The target is 50S ribosomal protein L17 from Candidatus Hepatoplasma crinochetorum.

Target sequence: MANKNPAQRQSNVHDFARTERIERNQLTDLIIHEKLVTNHRKAKELQKRMDHLITIAKRDDLHGRREVAKVLRNVKVTVNKKEKTVLQKLFEDIAPKYKDRNGGYTRVLKYGNRKGDNSPISIIIFT

Starting binder sequence: GDDDDDDDQLREILALFAGEPSSLFISLLNALADADLSPSGEELVQRFARRRVERHPDPEAIRAARRFHRIAERRAARRAQ

The two are predicted to dock like this:
């Protein structure tokens, strides 16, 4: 009775890790390009997570930088002809725009449905 | 009427991506290729993709535009049957 079903346990571990990996990549890409194309369910999930990251970044303290660094990929981007990390872009260029607003930092636009499954195409952008 | 509202929304989305790098252009086209677009919507996307490729003719963008064109032509042929 001590052992769980090994196949079910392995499937659940792989699903969580794969899902987290995809979401981390998408959050990073959204910061890089400031827009992302995905399905509606994923867009709403990313919206919640991005709102949380921006709320942390607005406080701009050391604990917040460490927490966000665990989520975002360590990738370089060019902002105004200057190279910076994605973390720096979030804290220095994106979050300050929202200092006087609580929430609503992104918008999800829906368009049409994918053929065969009726899932709408969604674009998530910063407002 | 109804198609005009969908087309207006599509124009807004295409405008958001007009100046973006090839990776975002390709991502948008792949999503729209899987979508159930009206004939007028397909024409809008084909025109957008043609303009983008003419401005910056990189191989990956050209392949994505050609893929969309082939999909749109197959759908048009099925509608004519």
């Amino acid at each position: 009775m001590a052992n769980k079903n090994p196949a079910q346990r392995q499937s659940n571990v792989h699903d969580f890790a794969r899902t987290e990996r995809i979401e981390r990549n998408q959050l990073t890409d959204l910061i890089i390009h400031e827009k992302l194309v995905t399905n509606h369910r994923k867009a709403k999930e990313l919206q919640k997570r991005m709102d949380h990251l921006i709320t942390i970044a607005k406080r701009d303290d050391l604990h917040g930088r460490r927490e966000v660094a665990k989520v975002l990929r360590n990738v370089k981007v060019t902002v105004n002809k200057k190279e910076k990390t994605v973390l720096q872009k979030l804290f220095e260029d994106i979050a300050p725009k929202y200092k006087d607003r609580n929430g609503g930092y992104t918008r999800v636009l829906k368009y049409g449905n994918r053929k065969g499954d009726n899932s709408p195409i969604s674009i998530i952008i910063f407002t | 009427g109804d198609d005009d509202d969908d087309d207006d929304q599509l124009r807004e989305i295409l405008a958001l991506f007009a100046g973006e790098p090839s990776s975002l252009f390709i991502s948008l086209l792949n999503a729209l290729a899987d979508a159930d677009l009206s004939p007028s919507g397909e024409e809008l996307v084909q025109r957008f993709a043609r303009r983008r490729v003419e401005r910056h003719p990189d191989p990956e963008a050209i392949r994505a535009a050609r893929r969309f064109h082939r999909i749109a032509e197959r759908r048009a042929a099925r509608r004519a049957q």

Every structure and binding outcome described here is a prediction from modelled complexes, and none was measured.

The first swap in the binder, Leu37→Asn, made predicted binding stronger. In the loop after helix 2, the leucine had packed against the target's Tyr111, whereas the asparagine hydrogen-bonded to it. A tyrosine offers a hydroxyl as well as a ring, so a polar neighbor may have suited it better here. This candidate became the parent, the design on which further swaps were made.

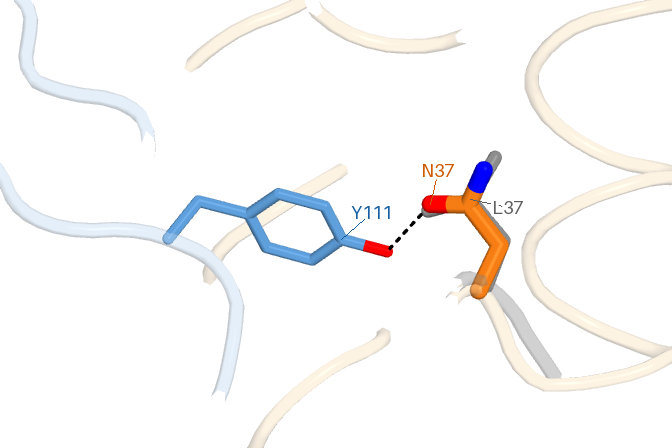
Leu37→Asn beside target Tyr111, with the old side chain gray, the new one orange and the target blue. Each close-up shows one of several predicted models, with close polar atoms joined by dashes; some don't hold up in repeat predictions, and the text doesn't count them.

Carrying Phe17→Leu, the binder was severely impaired in predicted binding relative to the parent. From helix 1, the phenylalanine had spanned Lys35, Val37 and Ile123 on the target's strands, but leucine reached only Ile123. Binder Ile13 and Ala35 also lost packing, although Asp6 and Glu12 gained some. A broad ring probably covered this patch better than a smaller, branched side chain could.

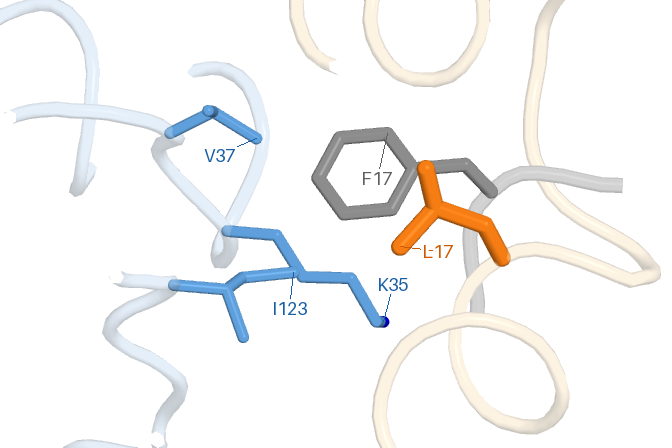
Phe17→Leu with target Lys35, Val37 and Ile123.

All told, the Ala35→Trp candidate was predicted to bind the target far more weakly. The alanine, just past helix 2, had rested against the target's Ile121. With tryptophan there was no reliable docked arrangement to inspect, but such a large ring system may simply not have fitted.

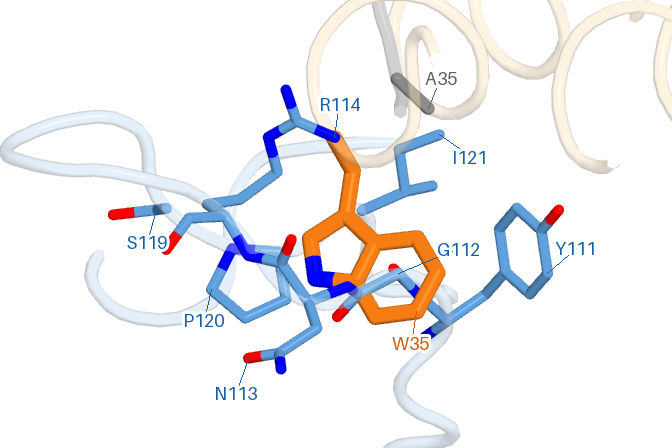
Ala35→Trp, overlaid on the parent's pose, with target residues including Tyr111, Asn113, Arg114 and Ile121.

According to the prediction, Leu10→Ser made the binder much worse at holding the target. The leucine, on helix 1, had packed against the target's Tyr111, and the serine version found no convincing placement. A small polar side chain presumably could not replace leucine's close nonpolar fit to the ring.

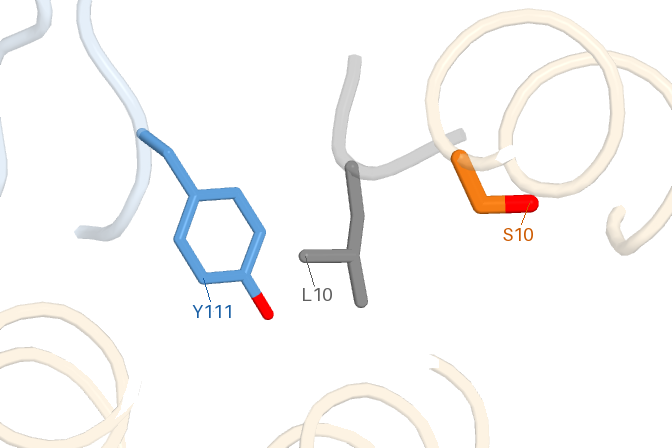
Leu10→Ser, overlaid on the parent's pose, beside target Tyr111.

The Ala35→Lys candidate was expected to bind far more weakly than the parent. In place of alanine's snug contact with target Ile121, the model gave no trustworthy complex. Lysine's length may have been a problem, and so may its positive charge near the target's Arg114 and Lys115.

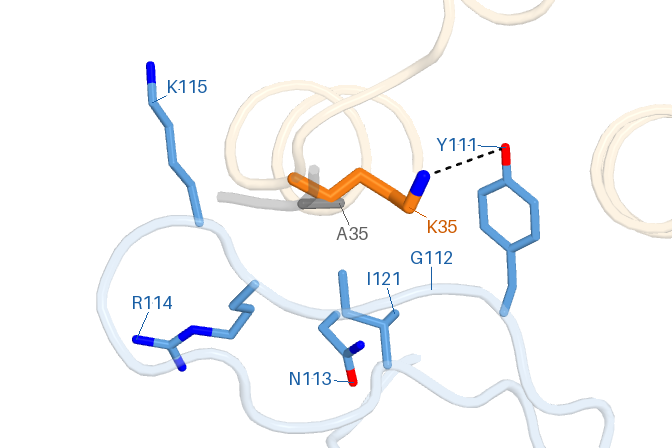
Ala35→Lys with the target's Tyr111 to Lys115 and Ile121.

Asp6→Arg made the computed binding stronger. Early in helix 1, the aspartate had only grazed target Tyr111, and the arginine did little more, brushing Tyr111 and Gly112. The clearer changes lay in the binder's loop, where Asp36 added packing and a hydrogen bond to target Asn113, and Asn37 packed against Tyr111. The benefit may therefore have been indirect. This candidate became the parent, with Arg6 and Asn37.

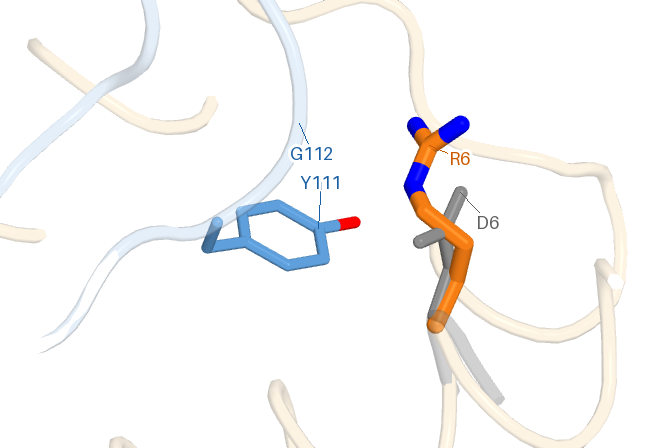
Asp6→Arg near target Tyr111 and Gly112.

With Leu16→Ile + Phe17→Tyr + Ala31→Arg + Asn37→Glu, the binder was badly impaired in modelled binding. In the parent these positions had met, respectively, the target's Ile125, the patch around Ile123, Ile121 and Tyr111. The candidate could not be docked with confidence, and with so much changed at once, no single swap could be blamed.

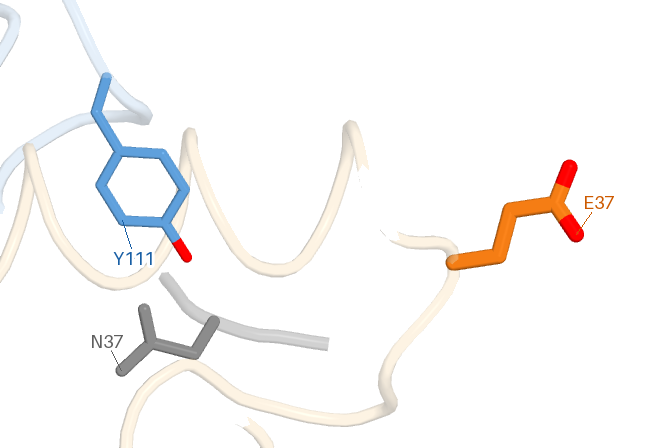
Asn37→Glu, overlaid on the parent's pose, beside target Tyr111.

Overall, the Ala35→Tyr candidate bound much more weakly in the prediction. The tyrosine kept alanine's contact with target Ile121, added Tyr111, Gly112 and Asp117, and hydrogen-bonded to the Gly112 backbone. However, the backbone hydrogen bonds from binder Asp34 to target Lys115 and from binder Asp36 to target Asn113 disappeared. The ring seemed to pry the two loops apart, costing more than its new contacts were worth.

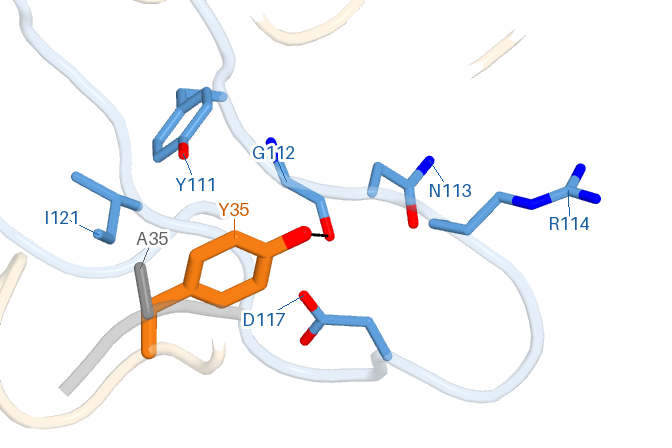
Ala35→Tyr with target Tyr111 to Arg114, Asp117 and Ile121.

By the model's estimate, Asp4→Glu left the binder no better or worse at holding the target. Neither side chain, near the start of helix 1, made lasting contact with the target, and the swap preserved the charge. The parent kept its aspartate.

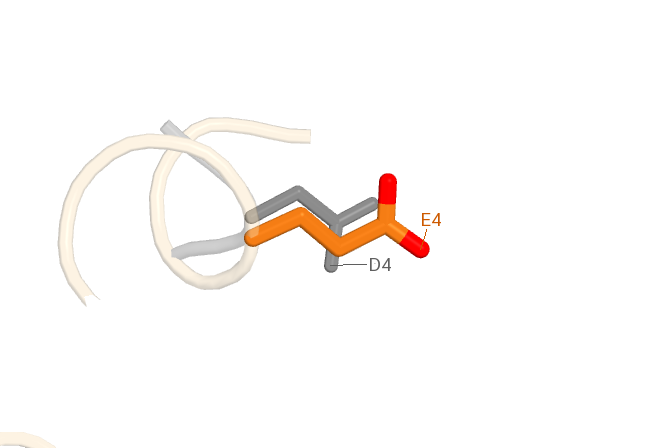
Asp4→Glu, with no target residue close enough to be drawn.

The Leu10→Lys + Ser27→Arg + Ala35→Ile + Asp36→Glu candidate was forecast to show far weaker binding than the parent. Lys10 still packed on target Tyr111 and hydrogen-bonded to its backbone, Arg27 skimmed target Val37 as the serine had, and Ile35 added Tyr111 and Gly112 to the Ile121 contact. Glu36, though, lost the aspartate's whole grip on target Asn113, and the salt bridge between binder Glu12 and target Arg107 went too. Those losses plausibly mattered, but could not be assigned to one swap.

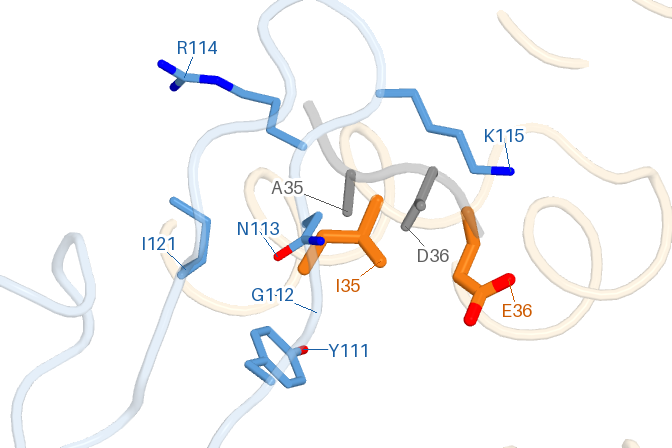
Ala35→Ile and Asp36→Glu with target Tyr111 to Lys115 and Ile121.

Arg6→Leu + Leu10→Phe + Leu28→Met + Asn37→Asp made predicted binding far weaker. Binder positions 6, 10 and 37 had all bordered target Tyr111, while Leu28 on helix 2 had leaned on the target's Val37. No dependable complex emerged. Remodelling the tyrosine's surroundings may have been too disruptive, though the individual effects could not be separated.

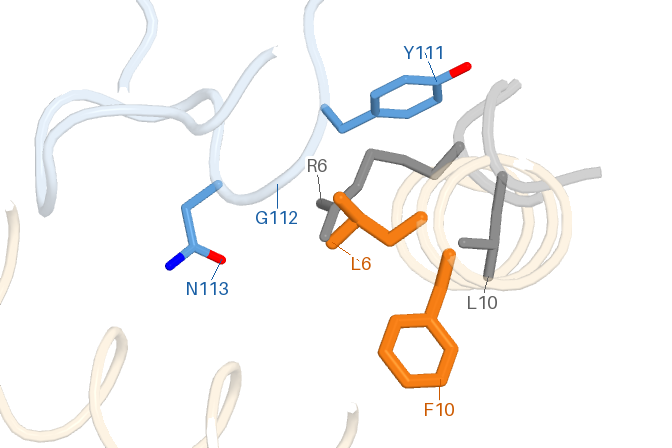
Arg6→Leu and Leu10→Phe near target Tyr111, Gly112 and Asn113.

Bearing Leu10→Val + Leu16→Arg + Leu24→Phe + Leu28→Ile, the binder was greatly impaired in computed binding. The leucines had formed a nonpolar face across helices 1 and 2, touching the target's Tyr111, Ile125, His33, Lys35 and Val37. The swaps reshaped that face and put a charge into it, and the model settled on no clear binding position. The cause could not be narrowed further.

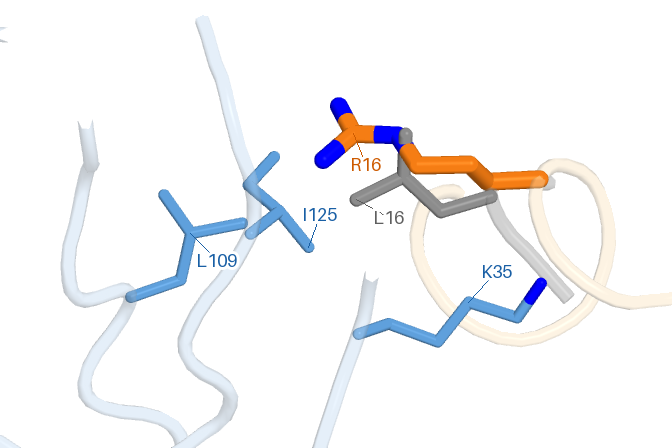
Leu16→Arg with target Lys35, Leu109 and Ile125.

On balance, the Ala31→Leu candidate was modelled as binding far more weakly. On helix 2, the alanine had touched target Ile121, and the leucine extended to Val37 and Thr38 as well. Meanwhile binder Ala35 came off Ile121, and Asn37 stopped packing against target Tyr111. The added bulk may have propped the helix away from the surface and unseated the loop that followed it.

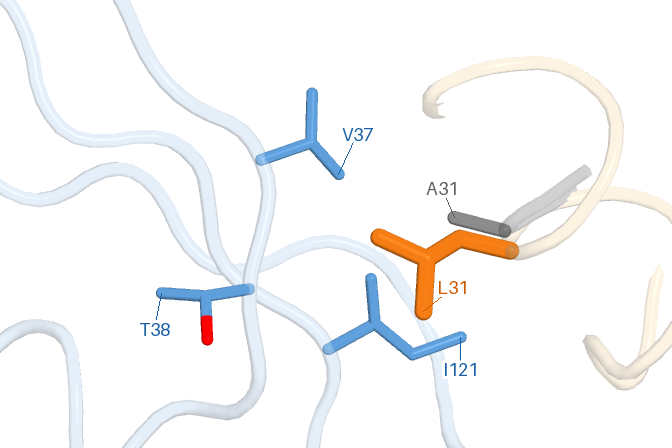
Ala31→Leu with target Val37, Thr38 and Ile121.

In the prediction, Glu20→Lys made the binder markedly worse at holding the target. In the loop between helices 1 and 2, the glutamate had packed against the target's Lys35 and formed a salt bridge with it. The lysine paired with target Glu34 instead, and the binder shifted. Its Ile13 left Tyr111 for Leu109, and its Phe17 left Val37 and Ile123 for Ile125. The original charge pair had apparently helped keep helix 1 in register.

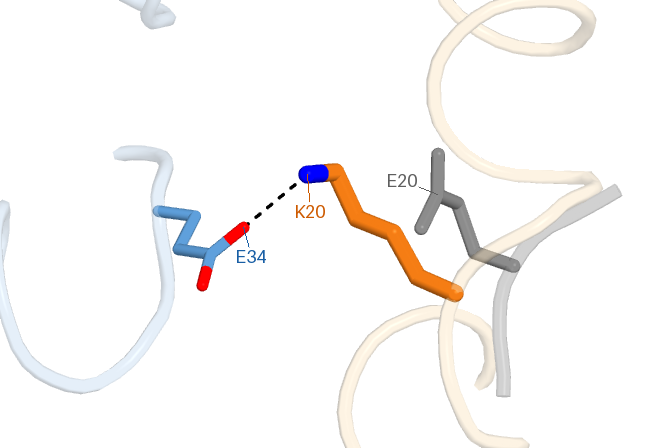
Glu20→Lys near target Glu34, with the old binder overlaid on the new pose.

The Leu10→Ile candidate was expected to show much weaker binding than the parent. Leucine's packing on target Tyr111 gave way to a complex too uncertain to interpret. Isoleucine is just as large and nonpolar but branches nearer the backbone, so this position seemed to depend on shape as well as hydrophobicity.

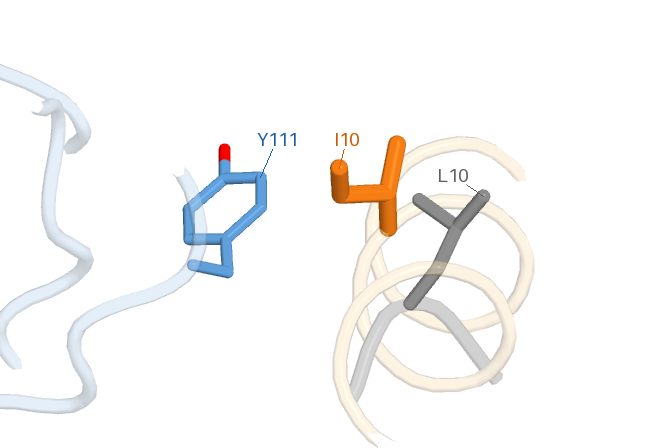
Leu10→Ile beside target Tyr111.

Phe17→Ile weakened modelled binding sharply. Like the leucine tried there, isoleucine held on to target Ile123 but missed Lys35 and Val37. Farther away, binder Asp34 and Asp36 lost their hydrogen bonds to the target's Lys115 and Asn113. This suggested that the ring helped seat the binder as a whole.

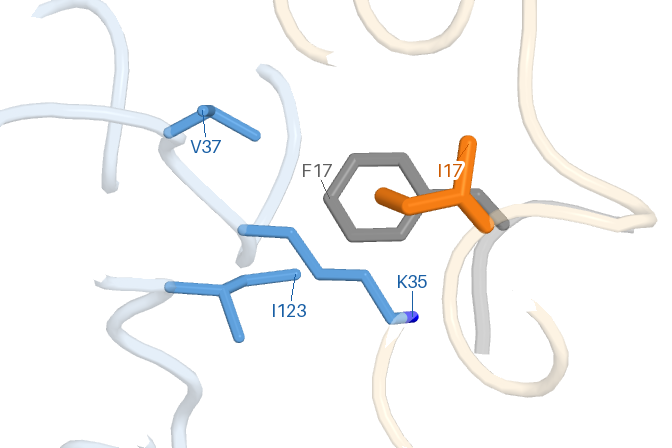
Phe17→Ile with target Lys35, Val37 and Ile123.

Carrying Arg6→Tyr + Leu16→Ile + Leu32→Ile + Asp36→Tyr, the binder fell far below the parent in predicted binding. Tyr6 packed where arginine had only brushed target Tyr111 and Gly112, and Ile16 added target Lys35 to its Ile125 contact. However, Ile32 gave up the leucine's packing on Tyr111 and merely grazed Ile121, while Tyr36 traded the hold on target Asn113 for a backbone hydrogen bond to Tyr111. Binder Asn37 also lost its packing. The damage seemed to center on the loop, though no swap was isolated.

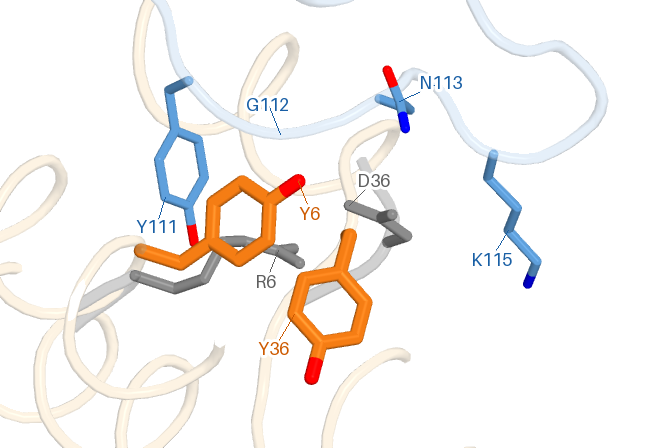
Asp36→Tyr and Arg6→Tyr with target Tyr111, Gly112, Asn113 and Lys115.

All told, the Asn37→Leu candidate was predicted to bind more weakly. The restored leucine packed on target Tyr111 but could not hydrogen-bond to it. Binder Ala35 and Asp36 lost packing on target Ile121 and Asn113, although Gln9 gained contacts with Lys110 and Tyr111. The reversal agreed with the first candidate and supported a role for asparagine's hydrogen bond.

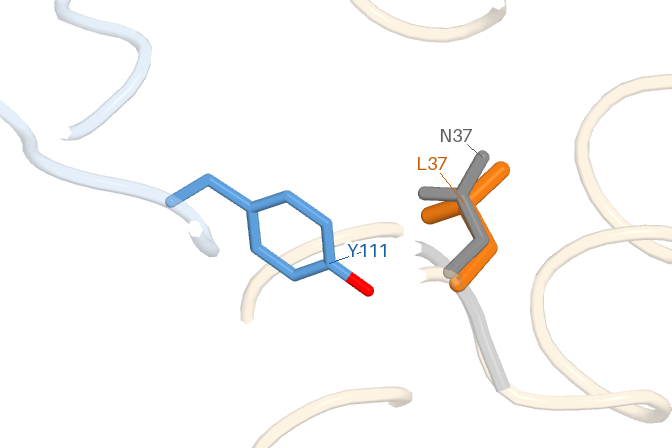
Asn37→Leu beside target Tyr111.

According to the prediction, Gln9→Arg + Leu16→Ile + Ala35→Val + Arg52→His made the binder better at holding the target. Where the glutamine on helix 1 had only skimmed the surface, Arg9 lay across target Leu109 and Tyr111 and hydrogen-bonded to the Lys110 backbone, despite the like charge of Arg107 nearby. Ile16 kept target Ile125 and added packing and a backbone hydrogen bond to Lys35. Val35 kept Ile121 and also reached Tyr111, Asn113 and Arg114, with the loop's backbone hydrogen bonds intact, so valine was apparently compact enough to fit. Position 52, on helix 3, had no steady target contact before or after. The gain belonged to the set as a whole, and all of it was kept.

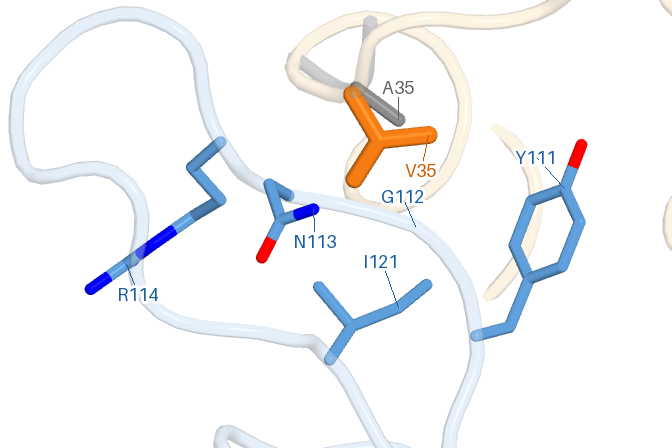
Ala35→Val with target Tyr111 to Arg114 and Ile121.

That candidate was the best of the run, with a confidently modelled interface and far stronger predicted binding than the starting design. It carried Asp6→Arg + Gln9→Arg + Leu16→Ile + Ala35→Val + Leu37→Asn + Arg52→His.

Final binder sequence: GDDDDRDDRLREILAIFAGEPSSLFISLLNALADVDNSPSGEELVQRFARRHVERHPDPEAIRAARRFHRIAERRAARRAQ

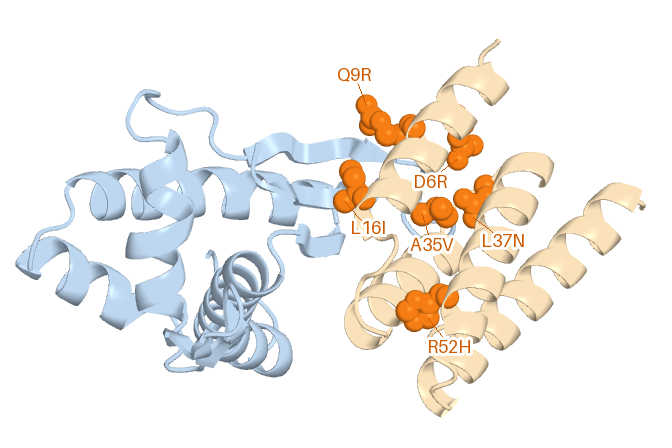
The whole final complex, with the target pale blue, the binder pale orange and the side chains that differ from the start as orange spheres.

The predictions favored a binder that surrounded the target's Tyr111, with Leu10, Ile13 and Leu32 supplying nonpolar packing and Asn37 a hydrogen bond. Along the target's strands, they favored the ring of Phe17 over Lys35 and Ile123, flanked by aliphatic side chains at binder positions 16 and 24, and an acidic residue at 20 to pair with Lys35. At the target's loop, they favored keeping the backbone hydrogen bonds from Asp34 to Lys115 and from Asp36 to Asn113, with small side chains against Ile121: alanine at 31, and alanine or valine at 35. Arginine suited binder position 6 and was accommodated at 9.

The changes to avoid, on these predictions, were replacing Leu10 even with its isomer, exchanging Phe17 for an aliphatic residue, reversing the charge at 20, and putting bulk at 31 or a long or aromatic side chain at 35. Extra contacts from a larger side chain did not pay when the binder's loop lost its seat on the target.